# Tuning an antibody Fv against a Sulfurimonas DUF2958 protein

The target is a DUF2958 domain-containing protein from Sulfurimonas, or possibly one domain of it.

Target sequence: MQLMTKELEKIIPAMYSDEDTKLENKTVYTKFFIHNWMWWILEYSKEDRLFFAYVQGQSDELGYVSLDELENLEVNGLRVERDLHFAPTRYGDIKELKC

The binder is an antibody Fv with a heavy chain (HC) and a light chain (LC).

Starting design: VH: EVQLQQPGPVLVKPGPSVKISCKASGFKKPGRSSHWVKQSHGKSLEWIGLVYLLWDITYYNQQFKGKATLTVDTSSSTAYMDLNSLTSEDSAVYYCTRPYEGAYGLDVWGTGTTVTVSS VL: QIVLTQSPALMAASPGEKVTITCSVSSSVRLILFHWYQQKSETSPKPWIYGTSNLASGVPVRFSGSGSGTSYSLTISSMEAEDAATYYCQQSTYSPQTFGGGTKLEIK

The two are predicted to dock like this:
Amino acid sequence: MQLMTKELEKIIPAMYSDEDTKLENKTVYTKFFIHNWMWWILEYSKEDRLFFAYVQGQSDELGYVSLDELENLEVNGLRVERDLHFAPTRYGDIKELKC
Amino acid sequence: EVQLQQPGPVLVKPGPSVKISCKASGFKKPGRSSHWVKQSHGKSLEWIGLVYLLWDITYYNQQFKGKATLTVDTSSSTAYMDLNSLTSEDSAVYYCTRPYEGAYGLDVWGTGTTVTVSS
Amino acid sequence: QIVLTQSPALMAASPGEKVTITCSVSSSVRLILFHWYQQKSETSPKPWIYGTSNLASGVPVRFSGSGSGTSYSLTISSMEAEDAATYYCQQSTYSPQTFGGGTKLEIK
């Protein structure tokens, strides 16, 4: 499954844009997942193929994650998928991101 | 022009805590994150953790959880690190440092604060 | 945690010599998230090479960086006295961020 689309590249803010926006007011544009790991995507650098995201897995934290790493990840025959039912949503409105 | 100002050397006794400030000046924007790094004399650099400045959210190197507390006062553009339960092993130079405008590396370094814990 | 191993820990070079400092990384890291710092005695570290191969502002063109995956290097094409310093590699790909142990470069 394709993780980044041309549509997502148009709407996801560039890396380091909106630095003055409080986290609860930033928009999560898409969600990637494999098993119980999730990446809630906030920003993307097309040049570097790098996301700024909230990462949930063994430990939960904001950080960078490589698109190439996600595209190549395979665990027990499963690959990372994009949640096709997820619409861009305000971070503070996402129940799973309570911290 | 951009600067991270830290206090000068401090001499403290074992047991209590010390709070080190890092005041930013000359920045057009506050920046995303402020990091803290420990350098023991003659030793390598150790990453302590970071604070996301606008969000006041912190992440720690596991080795420093419980030892260091990172905070920020956005109204004064000052980040803080509190070191508790001081021992001689906490004697080191402590730097605050941060990426500058779109950087992924640590571009701006504070002046450093030498902490000496007396025996 | 990602371990960075620098080699050599200590070296000396004569003016004009080519110098190569290496940094071995325990797991593959991203080029854009790998950096080098220069530190001279009694001063703060300075950004030197960022994203593996990009020279920081003010760094002489005799410096270069390269690498991929688990093997990275900093090269000085022709040693000068002012290049005597300690050089640290750093990865910021994975938390916790980690530094190499340093390479102390002296002038002969």

The site combines hydrophobic and aromatic strand residues, including target L50, F52, L62 and Y64, with a loop bearing Y16, D20 and T21. It also presents acidic groups such as E43, D48, E61 and E69.

Binder residues carry an HC or LC label, and unlabelled residues belong to the target. Numbering runs sequentially along each chain and follows no antibody scheme. All structures and binding effects here are computed estimates that only experiments could confirm.

## Candidate 1: HC Y104I

HC Y104I, in CDR-H3, is predicted to bind about as well as the starting design. The tyrosine lies against target M15, Y16, L50 and Y64 and hydrogen-bonds to D48, whereas isoleucine keeps only L50. LC R30 also loses target S66 and D68. The contacts do not explain why these losses cost so little. The starting design stays.

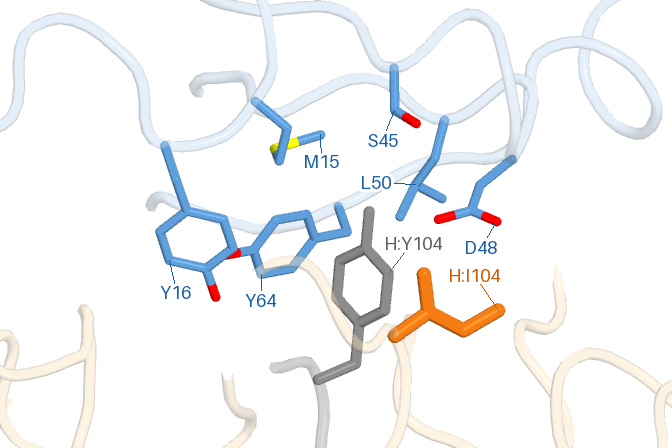
HC Y104I with the old side chain in gray, the new in orange, and target M15, Y16, S45, D48, L50 and Y64 in blue. Each close-up shows one of several predicted models, with close polar atoms joined by dashes; the text goes by what most predictions agree on, which may be fewer bonds.

## Candidate 2: HC L54D

In CDR-H2, HC L54D is expected to hurt. Leucine rests against target D20, while aspartate only grazes E19. Elsewhere, LC I32 gains target L50 and HC Y104 loses Y16. A negative charge probably suits this acidic stretch of loop poorly, and the leucine is retained.

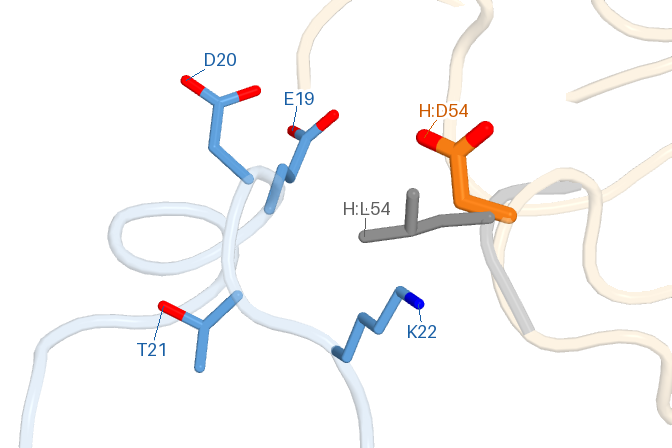
HC L54D beside target E19, D20, T21 and K22.

## Candidate 3: HC Y52H and HC Y59A

Pairing HC Y52H with HC Y59A gives a far poorer predicted binder. Both CDR-H2 tyrosines cover target L62. HC Y52 also meets F52, while HC Y59 touches E61 and hydrogen-bonds to the L62 backbone. The variant cannot be placed reliably on the target. Lost aromatic cover is a plausible cause, though this pair cannot separate the mutations' effects.

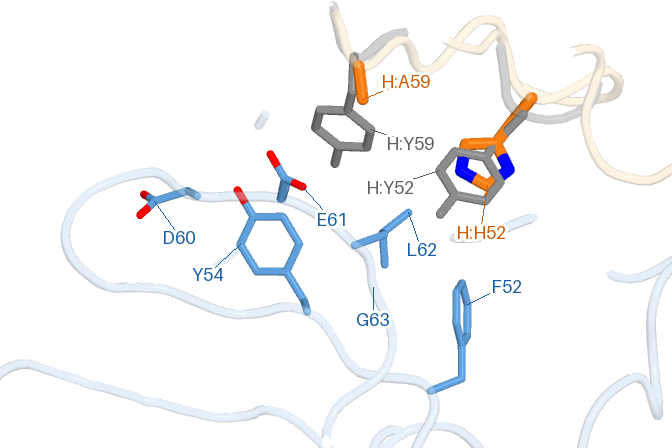
HC Y52H and HC Y59A laid onto the earlier pose, near target F52, Y54, E61 and L62.

## Candidate 4: LC Y94T

With LC Y94T in CDR-L3, the Fv is predicted to bind better. The tyrosine only brushes target E69, and threonine makes no consistent contact, so direct interactions do not explain the gain. A smaller residue may let nearby loops settle differently. This candidate becomes the best design so far.

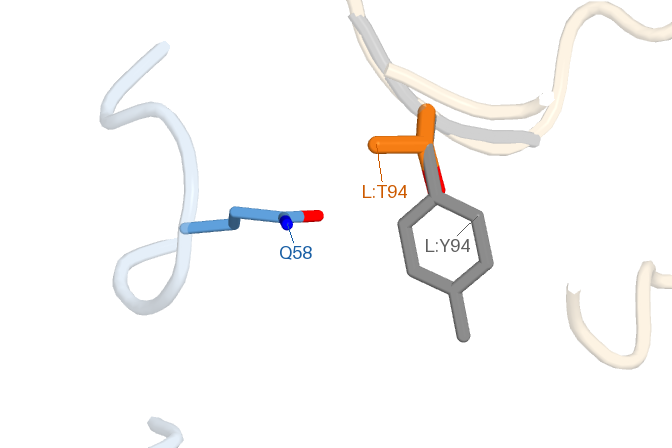
LC Y94T with target Q58, the old binder laid onto the new pose.

## Candidate 5: HC R32L and LC L33R

Together, HC R32L and LC L33R are expected to hurt greatly. In the best design so far, HC R32 of CDR-H1 forms salt bridges with target E19 and E43, hydrogen-bonds to Y64, and lies against Y16 and F52. LC L33, in CDR-L1, only skims Y64.

No dependable pose emerges for the variant. Leucine cannot supply arginine's polar interactions, although the new LC charge may also contribute. Neither mutation is kept.

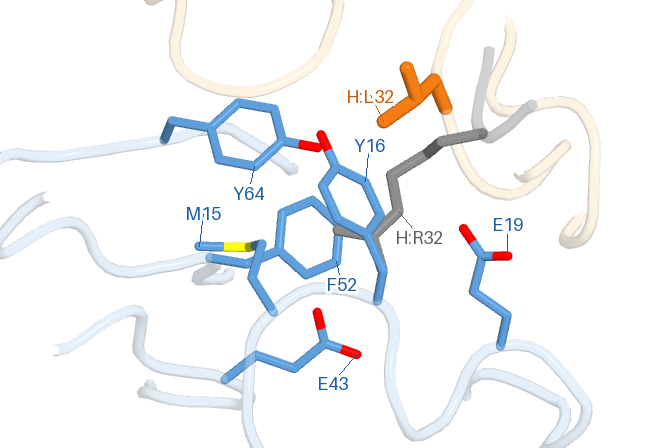
HC R32L among target Y16, E19, E43, F52 and Y64.

## Candidate 6: HC Y52H

On its own, HC Y52H makes a much poorer predicted binder. Tyrosine spans target F52 and L62, but histidine reaches only L62. The smaller, more polar ring seems to cover this hydrophobic patch inadequately. This mutation could account for much of the drop in candidate 3, although that does not show HC Y59A to be harmless.

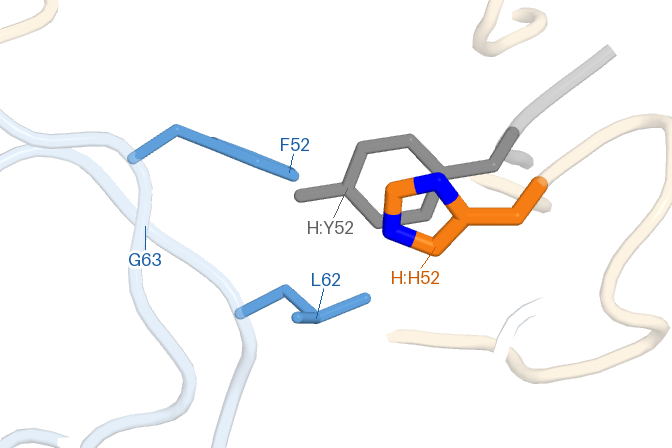
HC Y52H facing target F52, L62 and G63.

## Candidate 7: LC L31F

LC L31F leaves predicted binding essentially unchanged. Neither leucine nor phenylalanine holds a lasting contact with the target from this CDR-L1 position. The added ring apparently finds no surface to cover, and the mutation is not carried forward.

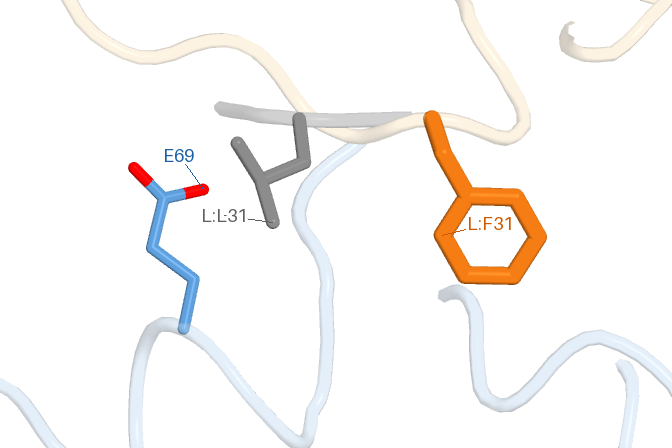
LC L31F shown with target E69.

## Candidate 8: HC R32K

The HC R32K variant is predicted to bind far worse. Arginine engages target E19, E43 and Y64, while the lysine variant has no trustworthy placement. Since lysine is also positive, charge alone appears insufficient. Arginine's flat guanidinium group can donate hydrogen bonds in several directions and lie against aromatic rings, which may be what this site requires.

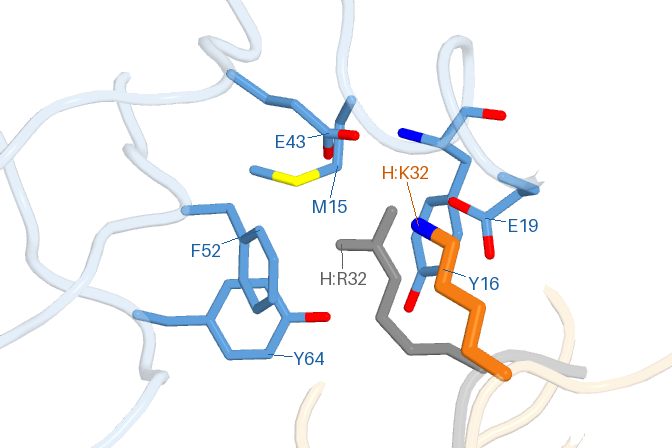
HC R32K laid onto the earlier pose, with target Y16, E19, E43, F52 and Y64.

## Candidate 9: LC R30L

In CDR-L1, LC R30L is expected to make little difference. The arginine forms a salt bridge with target E69 in the best design so far, and leucine instead leans on S66 and E69. The charge pair thus looks dispensable, perhaps because the new packing compensates. The best design so far is unchanged.

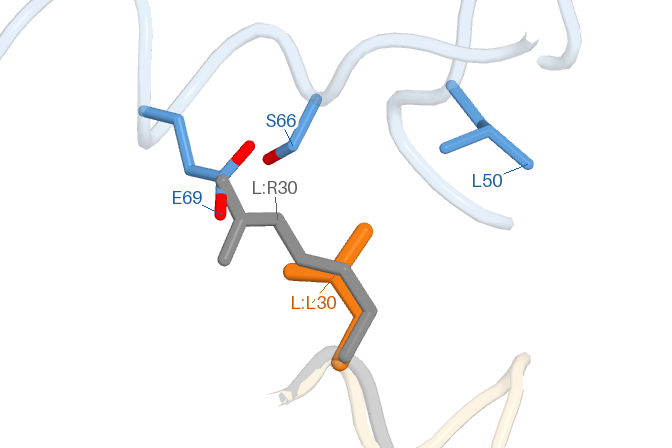
LC R30L near target L50, S66 and E69, the old binder laid onto the new pose.

## Candidate 10: HC R32Y

HC R32Y yields a far poorer predicted binder, and its position on the target is uncertain. Tyrosine could in principle pack with target Y16 and F52, but it cannot replace the salt bridges to E19 and E43. Read alongside the lysine result, this suggests that both charge and shape matter here.

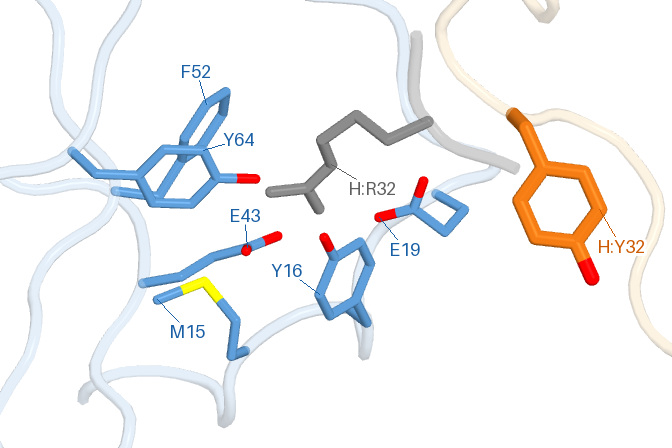
HC R32Y superimposed on the earlier pose, with target Y16, E19, E43, F52 and Y64.

## Candidate 11: HC R32S and HC Y104D

Combining HC R32S with HC Y104D is expected to hurt severely. No reliable complex is available to inspect, but serine is too short to reproduce the arginine's network. Aspartate replaces a ring that contacts target D48, L50 and Y64, and it might repel D48. Other substitutions at HC R32 are damaging alone, so the aspartate's share is unknown.

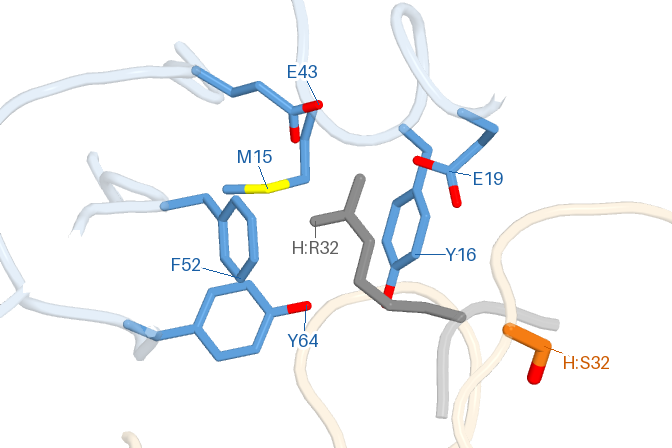
HC R32S laid onto the earlier pose, among target Y16, E19, E43, F52 and Y64.

## Candidate 12: HC R32K and HC Y52T

An Fv carrying HC R32K and HC Y52T is predicted to bind much worse. It adopts no convincing pose. The lysine is already costly alone, and threonine probably covers less of target F52 and L62 than tyrosine does. Nothing suggests that one mutation compensates for the other.

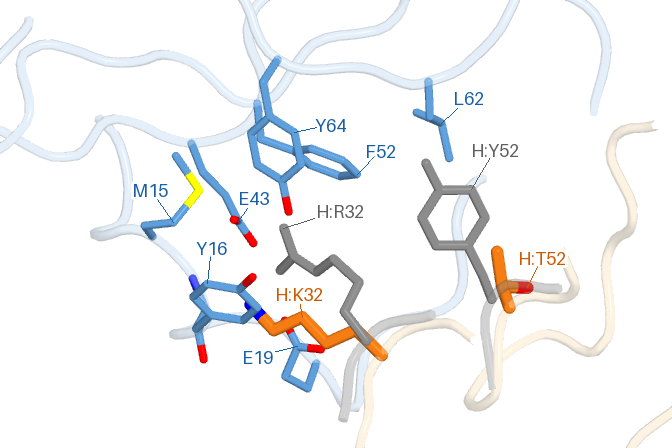
HC R32K and HC Y52T laid onto the earlier pose, with target Y16, E19, E43, F52, L62 and Y64.

## Candidate 13: LC R30V

LC R30V is expected to help. Valine gives up the salt bridge to target E69 and sits against S66. Leucine also reaches S66 without a gain, so that contact is not a full explanation. Valine's compact, beta-branched shape may fit the loop better. The best design so far now carries LC R30V and LC Y94T.

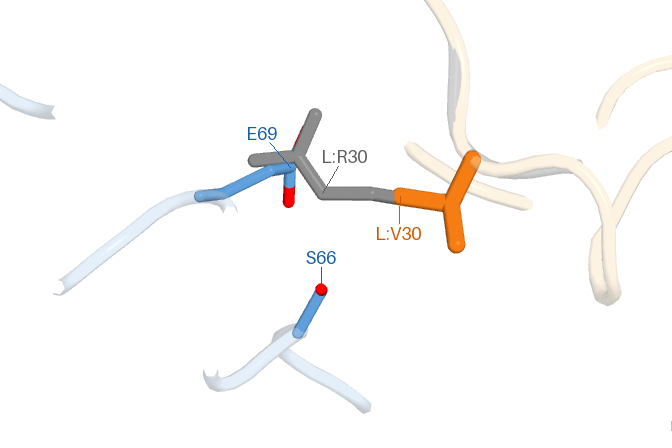
LC R30V beside target S66 and E69, the old binder laid onto the new pose.

## Candidate 14: HC W55T and LC V30D

HC W55T with LC V30D produces a much poorer predicted binder. The CDR-H2 tryptophan hydrogen-bonds to the target T21 backbone and touches K22, L23, K26, F52 and L62, while threonine retains only L23. The aspartate hydrogen-bonds to S66 but sits near the negative E69.

Elsewhere, HC L54 loses T21 and LC S95 loses its bond to E61, although HC R32 regains a bond to Y64 that the best design so far lacks. Lost packing and charge repulsion could both contribute, and neither mutation is kept.

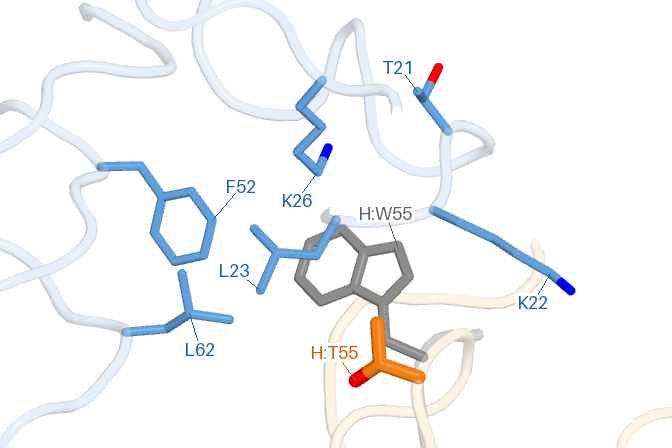
HC W55T with target T21, K22, L23, K26, F52 and L62.

## Candidate 15: HC W55Q and HC A103S

HC W55Q with HC A103S produces a better predicted binder. Glutamine gives up target K26, F52 and L62, but stays against K22 and L23 and hydrogen-bonds to the backbones of T21 and L23. In CDR-H3, serine preserves alanine's backbone bond to Y16. HC R32 again picks up Y64.

Glutamine's amide can both donate and accept hydrogen bonds, which may suit this stretch of backbone, and it reaches farther than threonine. Neither mutation is tested alone, so the credit belongs to the pair. Both join the best design so far.

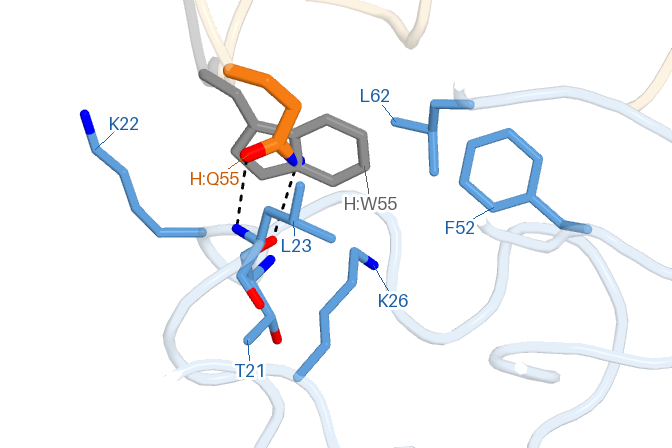
HC W55Q with target T21, K22, L23, K26, F52 and L62.

## Candidate 16: HC Y59R

With HC Y59R, the design is predicted to bind far worse. Tyrosine lies across target E61 and L62 and bonds to the L62 backbone. Arginine gains a salt bridge to E61 and a bond to the D60 backbone, but abandons L62. The new charge pair apparently cannot repay that loss, so the tyrosine stays.

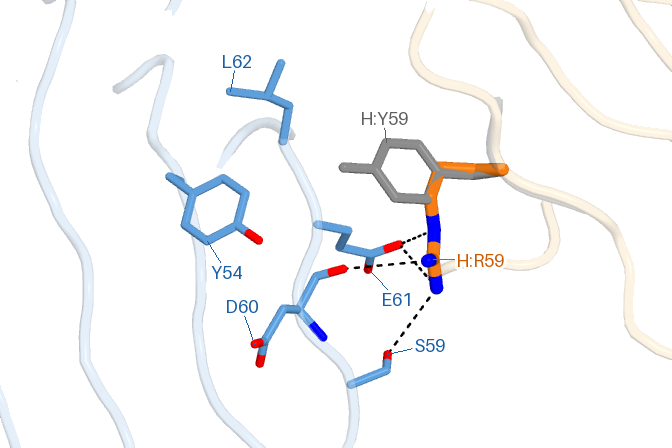
HC Y59R near target Y54, S59, D60, E61 and L62.

## Candidate 17: LC I32L

LC I32L, in CDR-L1, is expected to hurt. Isoleucine contacts target D48 and L50, whereas leucine keeps only D48. HC Q55 also loses its contact with K22 and its bond to the L23 backbone. The side chains are isomers, so the position of the branch probably matters for the fit.

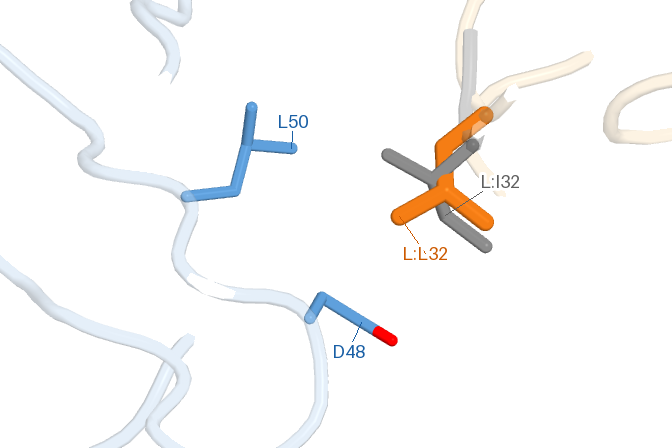
LC I32L beside target D48 and L50.

## Candidate 18: HC Y52P and HC Y104F

Introducing HC Y52P and HC Y104F gives a far poorer predicted binder, with no well-defined placement. Proline removes the ring over target F52 and L62, where HC Y52 now also bonds to the L62 backbone, and may distort CDR-H2. Phenylalanine lacks a hydroxyl to offer D48. Candidates 1 and 6 point to the proline as the likelier cause, but it is not isolated.

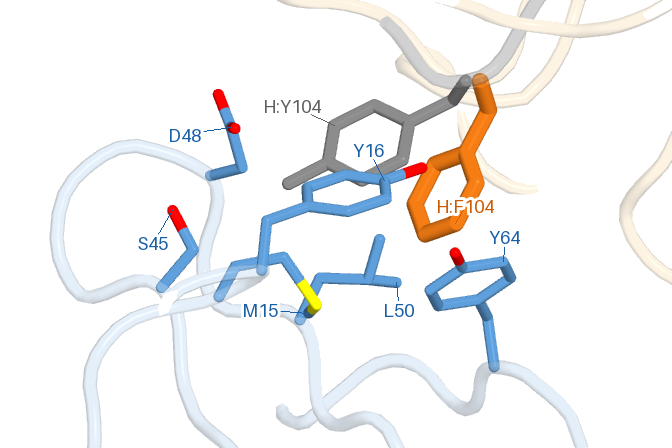
HC Y104F laid onto the earlier pose, with target M15, Y16, D48, L50 and Y64.

## The final design

The best design overall is candidate 15, which carries HC W55Q, HC A103S, LC R30V and LC Y94T. It is predicted to bind far better than the starting design, and its interface is modelled with confidence.

Final design: VH: EVQLQQPGPVLVKPGPSVKISCKASGFKKPGRSSHWVKQSHGKSLEWIGLVYLLQDITYYNQQFKGKATLTVDTSSSTAYMDLNSLTSEDSAVYYCTRPYEGSYGLDVWGTGTTVTVSS VL: QIVLTQSPALMAASPGEKVTITCSVSSSVVLILFHWYQQKSETSPKPWIYGTSNLASGVPVRFSGSGSGTSYSLTISSMEAEDAATYYCQQSTTSPQTFGGGTKLEIK

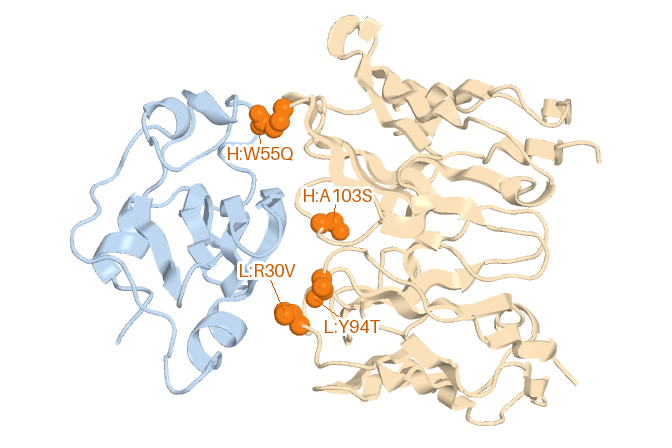
The final complex, with the target in pale blue, the binder in pale orange, and side chains that differ from the start as orange spheres.

## What this target wants from a binder

The predictions favor arginine at HC 32, pairing with target E43 among Y16, F52 and Y64, and tyrosines at HC 52 and HC 59 covering the patch around L62. These positions appear to carry the interface. HC Y104 makes broad contact too, yet tolerates isoleucine in the starting design.

Around this core, the predictions favor leucine at HC 54, a compact valine at LC 30, isoleucine at LC 32 against target L50, and threonine at LC 94. Glutamine at HC 55, bonding to the target backbone, is favored in combination with serine at HC 103.

They argue against shrinking the CDR-H2 tyrosines, trading L62 contact for a salt bridge, or placing acidic side chains near target E19 and D20, and possibly E69. Even conservative swaps need care, since lysine at HC 32 and leucine at LC 32 are both expected to weaken binding.